# Fitting a helical minibinder to a YutG/PgpA domain

The chemical problem at this site was how to cover a largely greasy surface without stranding its polar groups. The target, a YutG/PgpA domain-containing protein from Apilactobacillus, presents Leu99, Phe100, Ile102 and Tyr103 right beside the acidic Glu98. Burying such a surface tends to help binding, but a carboxylate that loses its water needs another partner.

Target sequence: MSYPKEELKKYVLNYFKNKGITVEDIAKEFCSFEGKYSKDLKVSDGVKIINNKVLSDKDILQTIAVGIQLDKLAEKNMLDEPLLSIIKKDLPQFGTDELFGIYIASHFTTAGIANYGYLDQTKNGIAKKLDVSQDHGKHSTVNTFLDDIISSIIASASGYFIHKKD

Starting binder: SIGRAAARLLMRISFGPLRTLGRRDDLTPRDRARLRRVARRVFAVFALSFANDPEYHRLRRQVERVL

Here is the predicted structure of the unmutated complex.
């Protein structure tokens, strides 16, 4: 069996859809972020970059798939302690979600690391929606990895776009 | 147990990307410092379960050599 990249992509996109997130939604945030530096950047350009370059890369898709599966397992209380509580509560001492964010964001250029840091700290748009929807007291919804992943996709797309111009 | 096996797999999955990032020759000093801070948190989390495990220390040392 060859590596199931297309199945991974379908899984990731379906998970995003179930969370109310489309590639176009992510592309709009990418254009809002990157459009400060490129006047004629269209949302359709962002969709192409995210769909064809970022979410078509095997290593990026694997990393996303692992992260969202960990969110899903935490929602179902299917992880042993202490890891269950760490992920479910989005504890700031947990480093793996940020690591996944850095890993994805830097795929095309290390400039993506700084952009990921900015996007993760400012919590605009989708990332803010995911962060607010995670009930810290009940932990019925877990977006610990997904929040970082969305920011990292935007940062990775920006890295591709900038690198392509050079 | 099954839970320990899953935690060990997550450890391996976390330490791999740390090694890969650490081996990059194009990290700025600021980015490398951030990666070291992230690595310390990752190490601390897995030490909760694996402080006495030779594989944890081997993987940790491999990461430290490249960061």

All structures and outcomes here came from a structural model, so they are plausible but untested predictions.

The 67-residue binder met the target with helix 1, helix 2 and the loop between them. Below, residues numbered under 60 belong to the binder and all others to the target. Each variant was built on, and compared with, the current lead, initially the starting binder.

## Helix 2 and the target's central patch

The first variant, V45A with L48I, was predicted to bind far worse. Binder Val45 had rested on target Ile86 and Phe94, and Leu48 on Pro82, but the variant had no reliable placement. Shortening one side chain and moving the other's branch point may have loosened this hydrophobic contact.

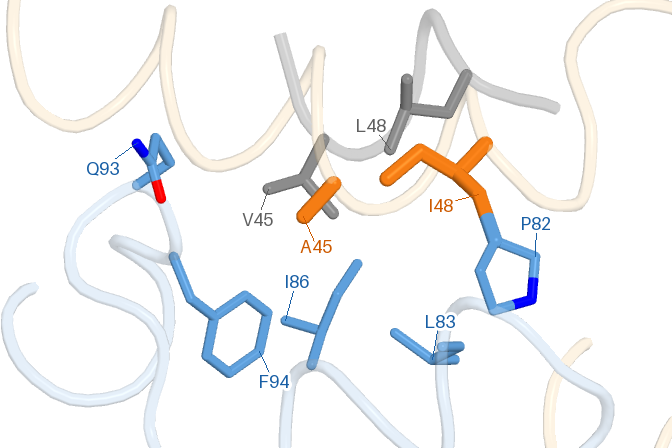
V45A and L48I near target Pro82, Ile86 and Phe94, with old side chains gray, new ones orange and target residues blue. Dashes in these pictures mark polar contacts in a single prediction; the text follows the consensus of the predictions, so the two can differ.

R24N with R34A was strongly disfavored by the calculation. Loop residue Arg24 had hydrogen-bonded to the target's Ser106 backbone, while Arg34 in helix 2 had paired with Glu98 and leaned on Ile102. No dependable pose emerged, perhaps because both replacements were too short to reach.

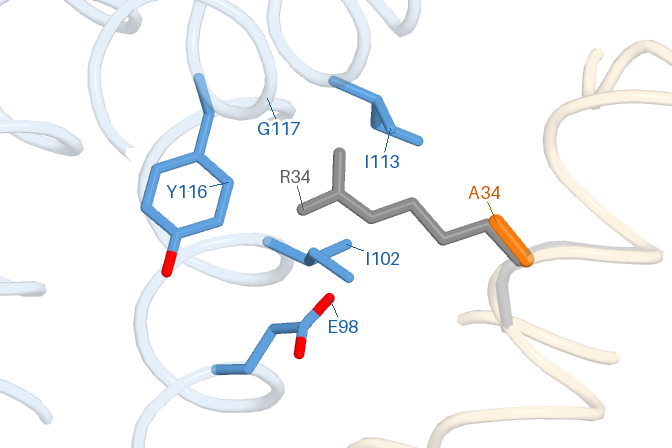
R34A near target Glu98, Ile102 and Ile113.

With I13V, P17Q and R34Y, predicted affinity increased greatly, and this variant became the current lead. Tyr34 traded the salt bridge for a hydrogen bond to target Glu98 and lay against Glu98, Ile102 and Ile113. In helix 1, Gln17 added Phe100 to proline's contacts with Leu99 and Tyr103. Val13 kept Phe100 but let go of Val66, and Leu10 gained Phe100.

Tyrosine plausibly suited a spot that was both acidic and greasy, and removing proline may have steadied the helix, but no edit could be credited alone.

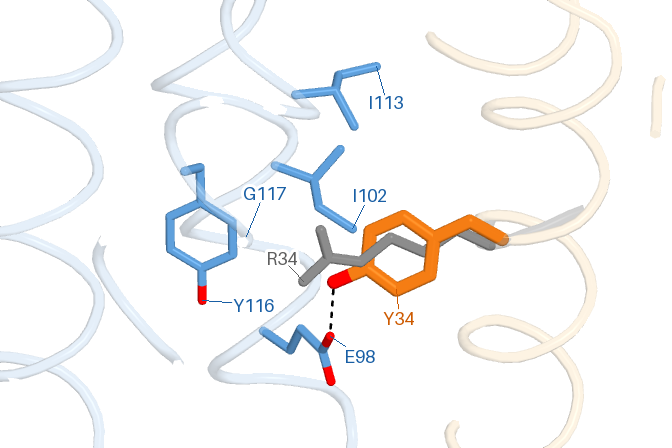
R34Y near target Glu98, Ile102 and Ile113.

## The connecting loop and helix 1

D26E with S49N was predicted to bind much worse, and the model could not place it with confidence. Loop residue Asp26 had touched target Thr110 and hydrogen-bonded to it through its backbone; Ser49 in helix 2 had only grazed Glu81 and Pro82. Either larger replacement may have fitted poorly.

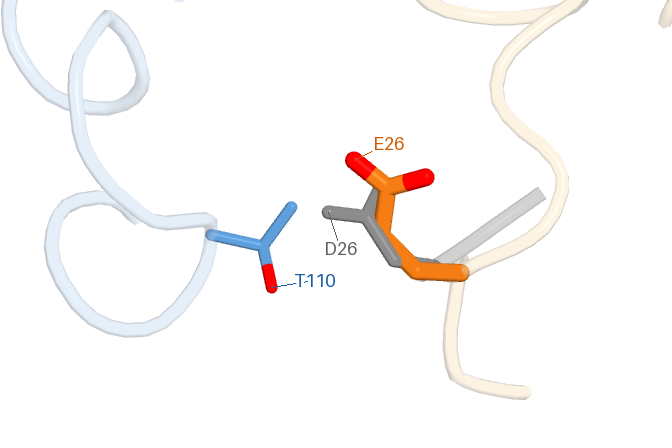
D26E near target Thr110, overlaid on the lead's pose.

Predicted affinity decreased sharply with G3R and Q17V. The binder adopted another pose, with Val17 against target Thr110 and Ile113 instead of Leu99, Phe100 and Tyr103. Gly3 had skimmed Met78, Leu79 and Asp80, whereas Arg3 found no lasting partner. Its bulk, or valine's short reach, may have prompted the move.

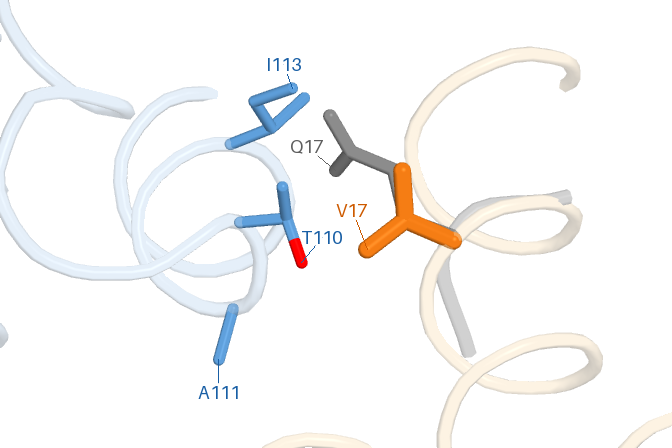
Q17V near target Thr110 and Ile113, with the lead overlaid on the variant's pose.

Q17M with T20D left predicted affinity about the same, so the current lead stayed. Met17, long and flexible like glutamine, kept the same target neighbors and added Thr63. Asp20, one helical turn along, hydrogen-bonded to Tyr103, where threonine had simply packed.

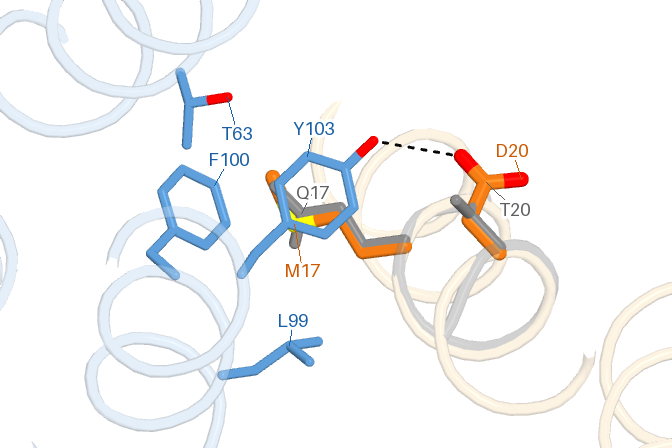
Q17M and T20D near target Thr63, Leu99, Phe100 and Tyr103.

The calculation strongly disfavored Q17Y with L27M. Tyr17 left the patch around target Phe100 and merely brushed Thr110, while loop residue Met27 lost leucine's faint touch on Thr110 and Ile113. Helix 2 also shed packing on Glu98 and Gly95. A rigid ring may have been hard to seat at position 17.

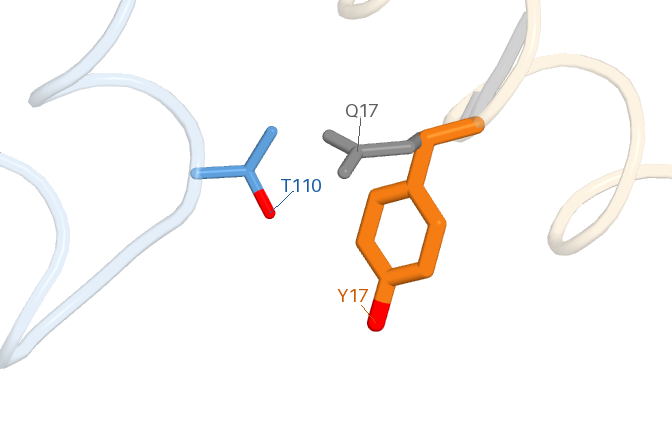
Q17Y near target Thr110, with the lead overlaid on the variant's pose.

L21A with L27S was predicted to bind far worse and yielded no trustworthy pose. Leu21 in helix 1 had covered target Tyr103, and Leu27 had lain at the interface's edge. Shrinking both probably removed useful nonpolar surface.

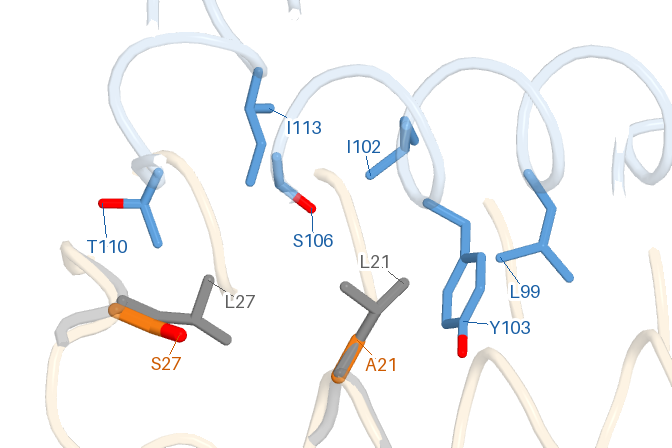
L21A and L27S near target Tyr103, Thr110 and Ile113, overlaid on the lead's pose.

For Q17L with D26E, predicted affinity decreased steeply. Gln17's fit against target Phe100 and Asp26's hold on Thr110 gave way to an uncertain placement. D26E had now appeared twice with this result, which cast suspicion on it without clearing leucine.

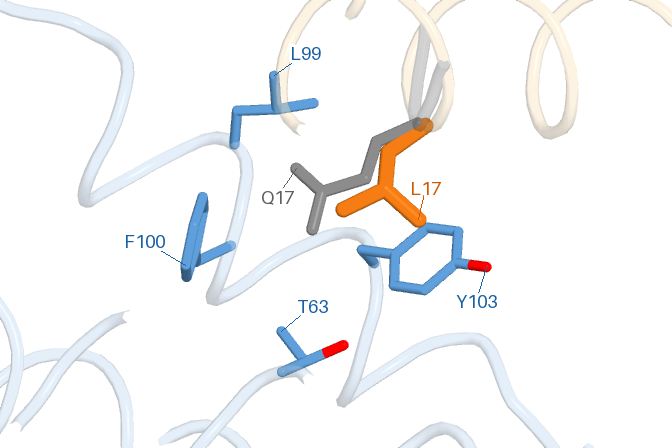
Q17L near target Leu99, Phe100 and Tyr103, overlaid on the lead's pose.

The variant combining L21V, R24M and L48N was heavily disfavored by the calculation. No settled pose replaced the old contacts with target Tyr103, Ser106, Thr110 and Pro82. Valine has less reach than leucine, methionine cannot donate arginine's hydrogen bond, and asparagine is a polar neighbor for proline; any could have contributed.

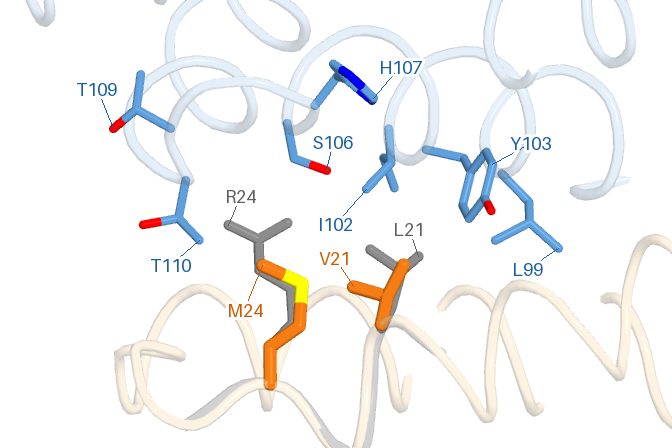
L21V and R24M near target Tyr103, Ser106 and Thr110, overlaid on the lead's pose.

S14T, L27Y and L48K together were predicted to bind much worse, again without a reliable pose. Ser14 in helix 1 had lightly touched target Thr96, Leu99 and Phe100. Added bulk there or at loop position 27 may have crowded the interface, or lysine's charge may have suited Pro82 poorly.

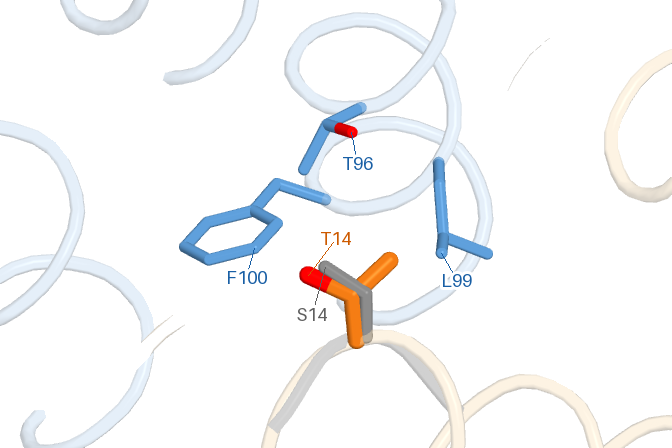
S14T near target Thr96, Leu99 and Phe100, overlaid on the lead's pose.

## The helix faces and the amino terminus

L35I with L59R was favored by the calculation and became the current lead. In helix 2, Leu35's slight contact with target Leu99 gave way to equally light contacts between Ile35 and the target's Ile102 and Ile113. Position 59, in helix 3, had no steady target partner before or after. The contacts did not explain the gain.

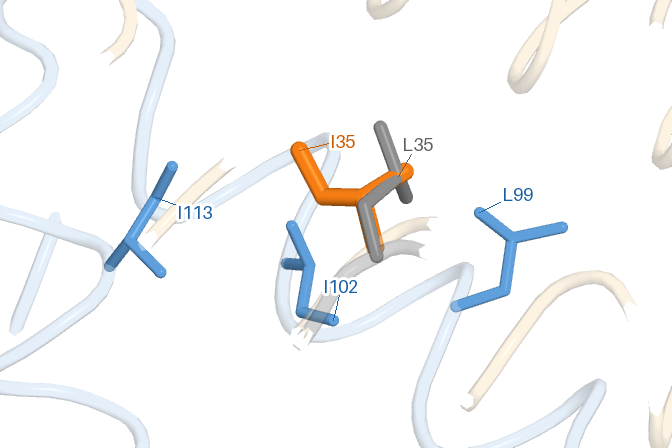
L35I near target Leu99, Ile102 and Ile113.

Predicted affinity decreased with G3V, R41W and L48I. In helix 2, Trp41 still lay on target Gln93 and Gly95 but lacked arginine's salt bridge to Glu98 and hydrogen bond to the Pro92 backbone. Ile48 retained Pro82. Val3 pressed on Leu79 and Asp80, while binder Ser1 and Arg4 lost their hydrogen bonds to Asp80. The added packing apparently did not repay these polar losses.

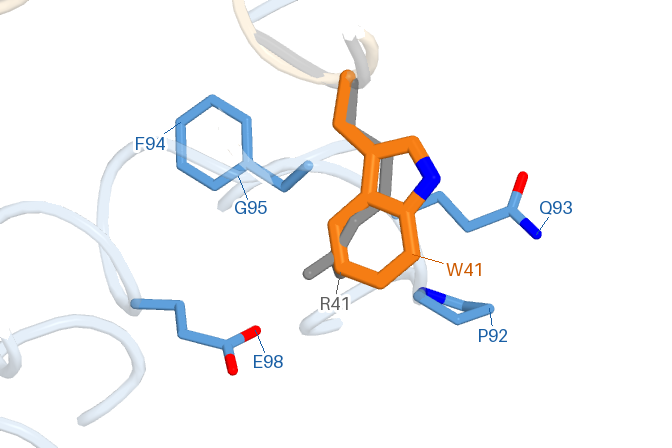
R41W near target Pro92, Gln93, Gly95 and Glu98.

L10I with L27P was predicted to bind far worse and could not be placed reliably. Leu10 in helix 1 had nestled among target Leu70, Leu83, Thr96, Phe100 and Phe145. Isoleucine, branched nearer the backbone, may have fitted this pocket badly, or proline may have distorted the loop.

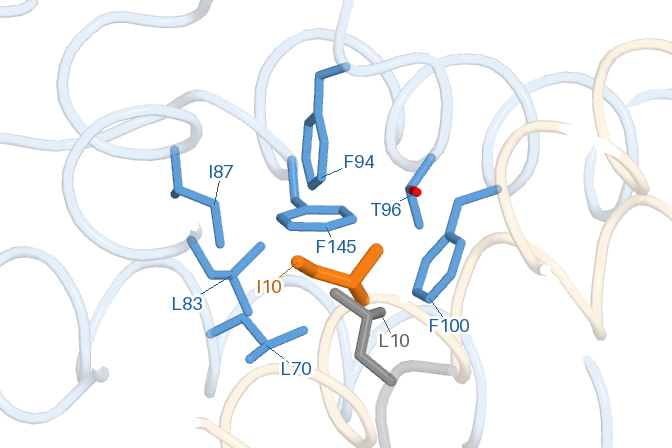
L10I near target Leu70, Leu83, Phe100 and Phe145, overlaid on the lead's pose.

The calculation disfavored G3S, Q17M and V42I. Met17 kept glutamine's partners, and Ile42 in helix 2 extended from target Gly95 to Thr96 and Leu99, but Leu10 lost Phe100. Ser3 touched Asp80, and the hydrogen bonds from Ser1 and Arg4 vanished again, suggesting that a side chain at position 3 got in their way.

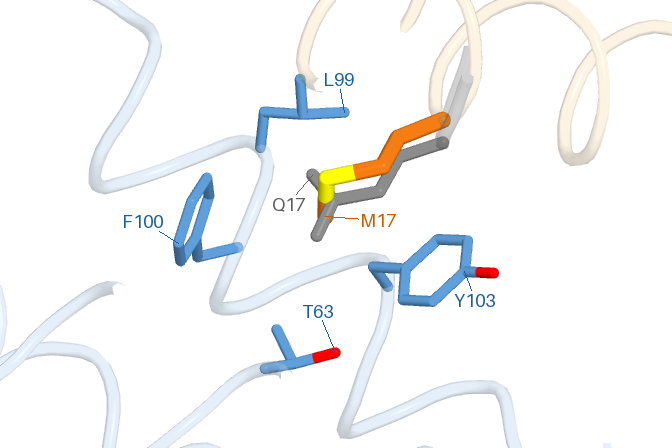
Q17M near target Leu99, Phe100 and Tyr103.

With R4Y, L21V and V38Y, predicted affinity decreased greatly. Tyr4 preserved the backbone hydrogen bond to target Asp80, but Val21 kept only Tyr103, losing Ile102. In helix 2, Tyr38 stayed on Glu98 and exchanged Leu99 for Gly95 and Ile102, while Tyr34 lost its hold on Glu98. The new ring may have displaced its neighbor.

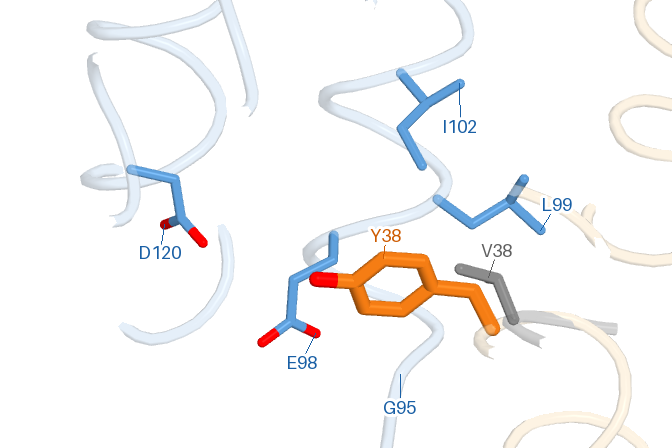
V38Y near target Gly95, Glu98, Leu99 and Ile102.

Q17M with A51G was predicted to bind about as well as the current lead and was not kept. Met17 reached target Thr63 and Val38 gained Ile102, possibly offset by Leu10 losing Phe145 and Val13 losing Phe100. Loop position 51 had no lasting target contact in either form.

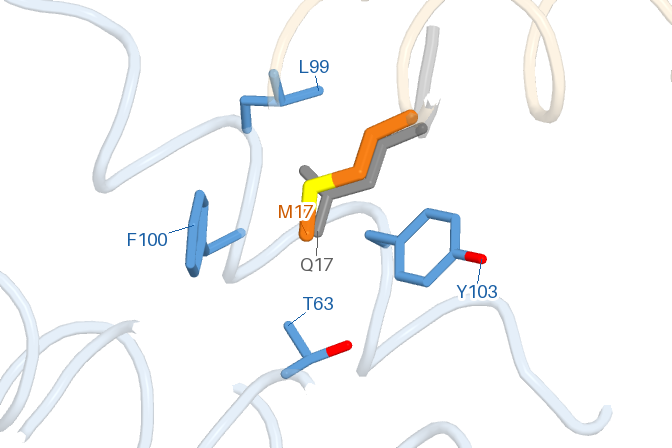
Q17M near target Thr63, Leu99, Phe100 and Tyr103.

Predicted affinity hardly changed with I2E, Q17M and Y34W, so these edits were also dropped. Trp34, another aromatic donor, preserved tyrosine's contacts, including the hydrogen bond to target Glu98, and spread to Tyr116 and Gly117. Met17 added Thr63, but Glu2 lost isoleucine's light touch on Met78, and helix 1 again gave up packing on the target's phenylalanines.

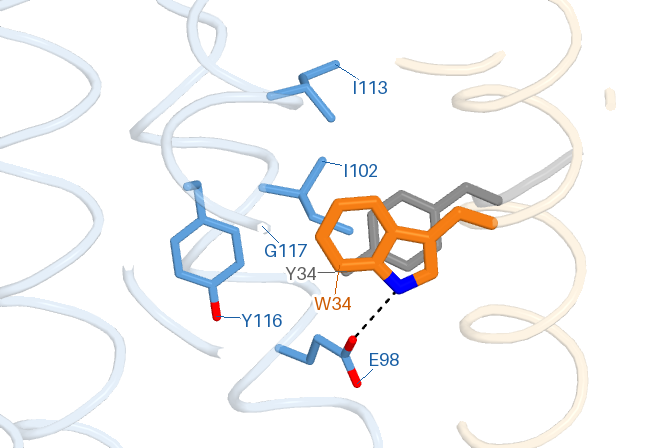
Y34W near target Glu98, Ile102, Ile113 and Tyr116.

R24K with L48F was strongly disfavored by the calculation, leaving no credible pose. Lysine kept the charge but may not have reproduced arginine's hydrogen bond to the target's Ser106 backbone, and phenylalanine may have been too bulky against Pro82.

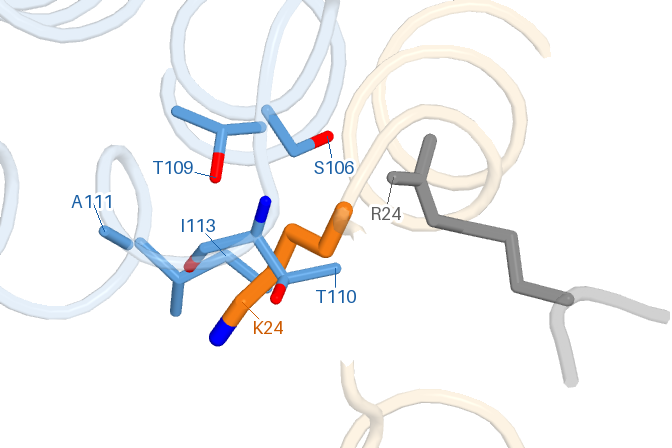
R24K near target Ser106 and Thr110, overlaid on the lead's pose.

## The interface as a whole

The best design carried I13V, P17Q, R34Y, L35I and L59R. It was predicted to bind far better than the starting binder, with a confidently modelled interface.

Final binder: SIGRAAARLLMRVSFGQLRTLGRRDDLTPRDRAYIRRVARRVFAVFALSFANDPEYHRRRRQVERVL

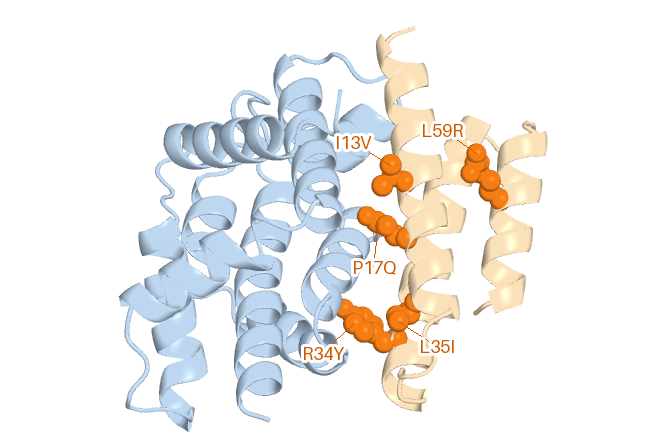
The final complex, target pale blue and binder pale orange, with side chains changed from the start as orange spheres.

The predictions favored hydrophobic cover anchored by polar bonds, although grouped edits left individual roles uncertain. On helix 1, this meant Leu10 in the pocket around target Phe100, a long, unbranched glutamine or methionine at 17, and Leu21 on Tyr103. On helix 2, it meant an aromatic donor at 34 and Arg41 sharing Glu98, with compact valines at 38, 42 and 45, Ile35 at the edge, and Leu48 on Pro82. The loop was best left with Arg24, Asp26 and Leu27, and the amino terminus with Gly3 beside target Asp80.

The calculation disfavored variants that shortened Leu21, replaced Arg24 or Leu48, or put rings at 17, 38 or 41. Extra packing was best avoided wherever it cost the bonds to Asp80 or Glu98.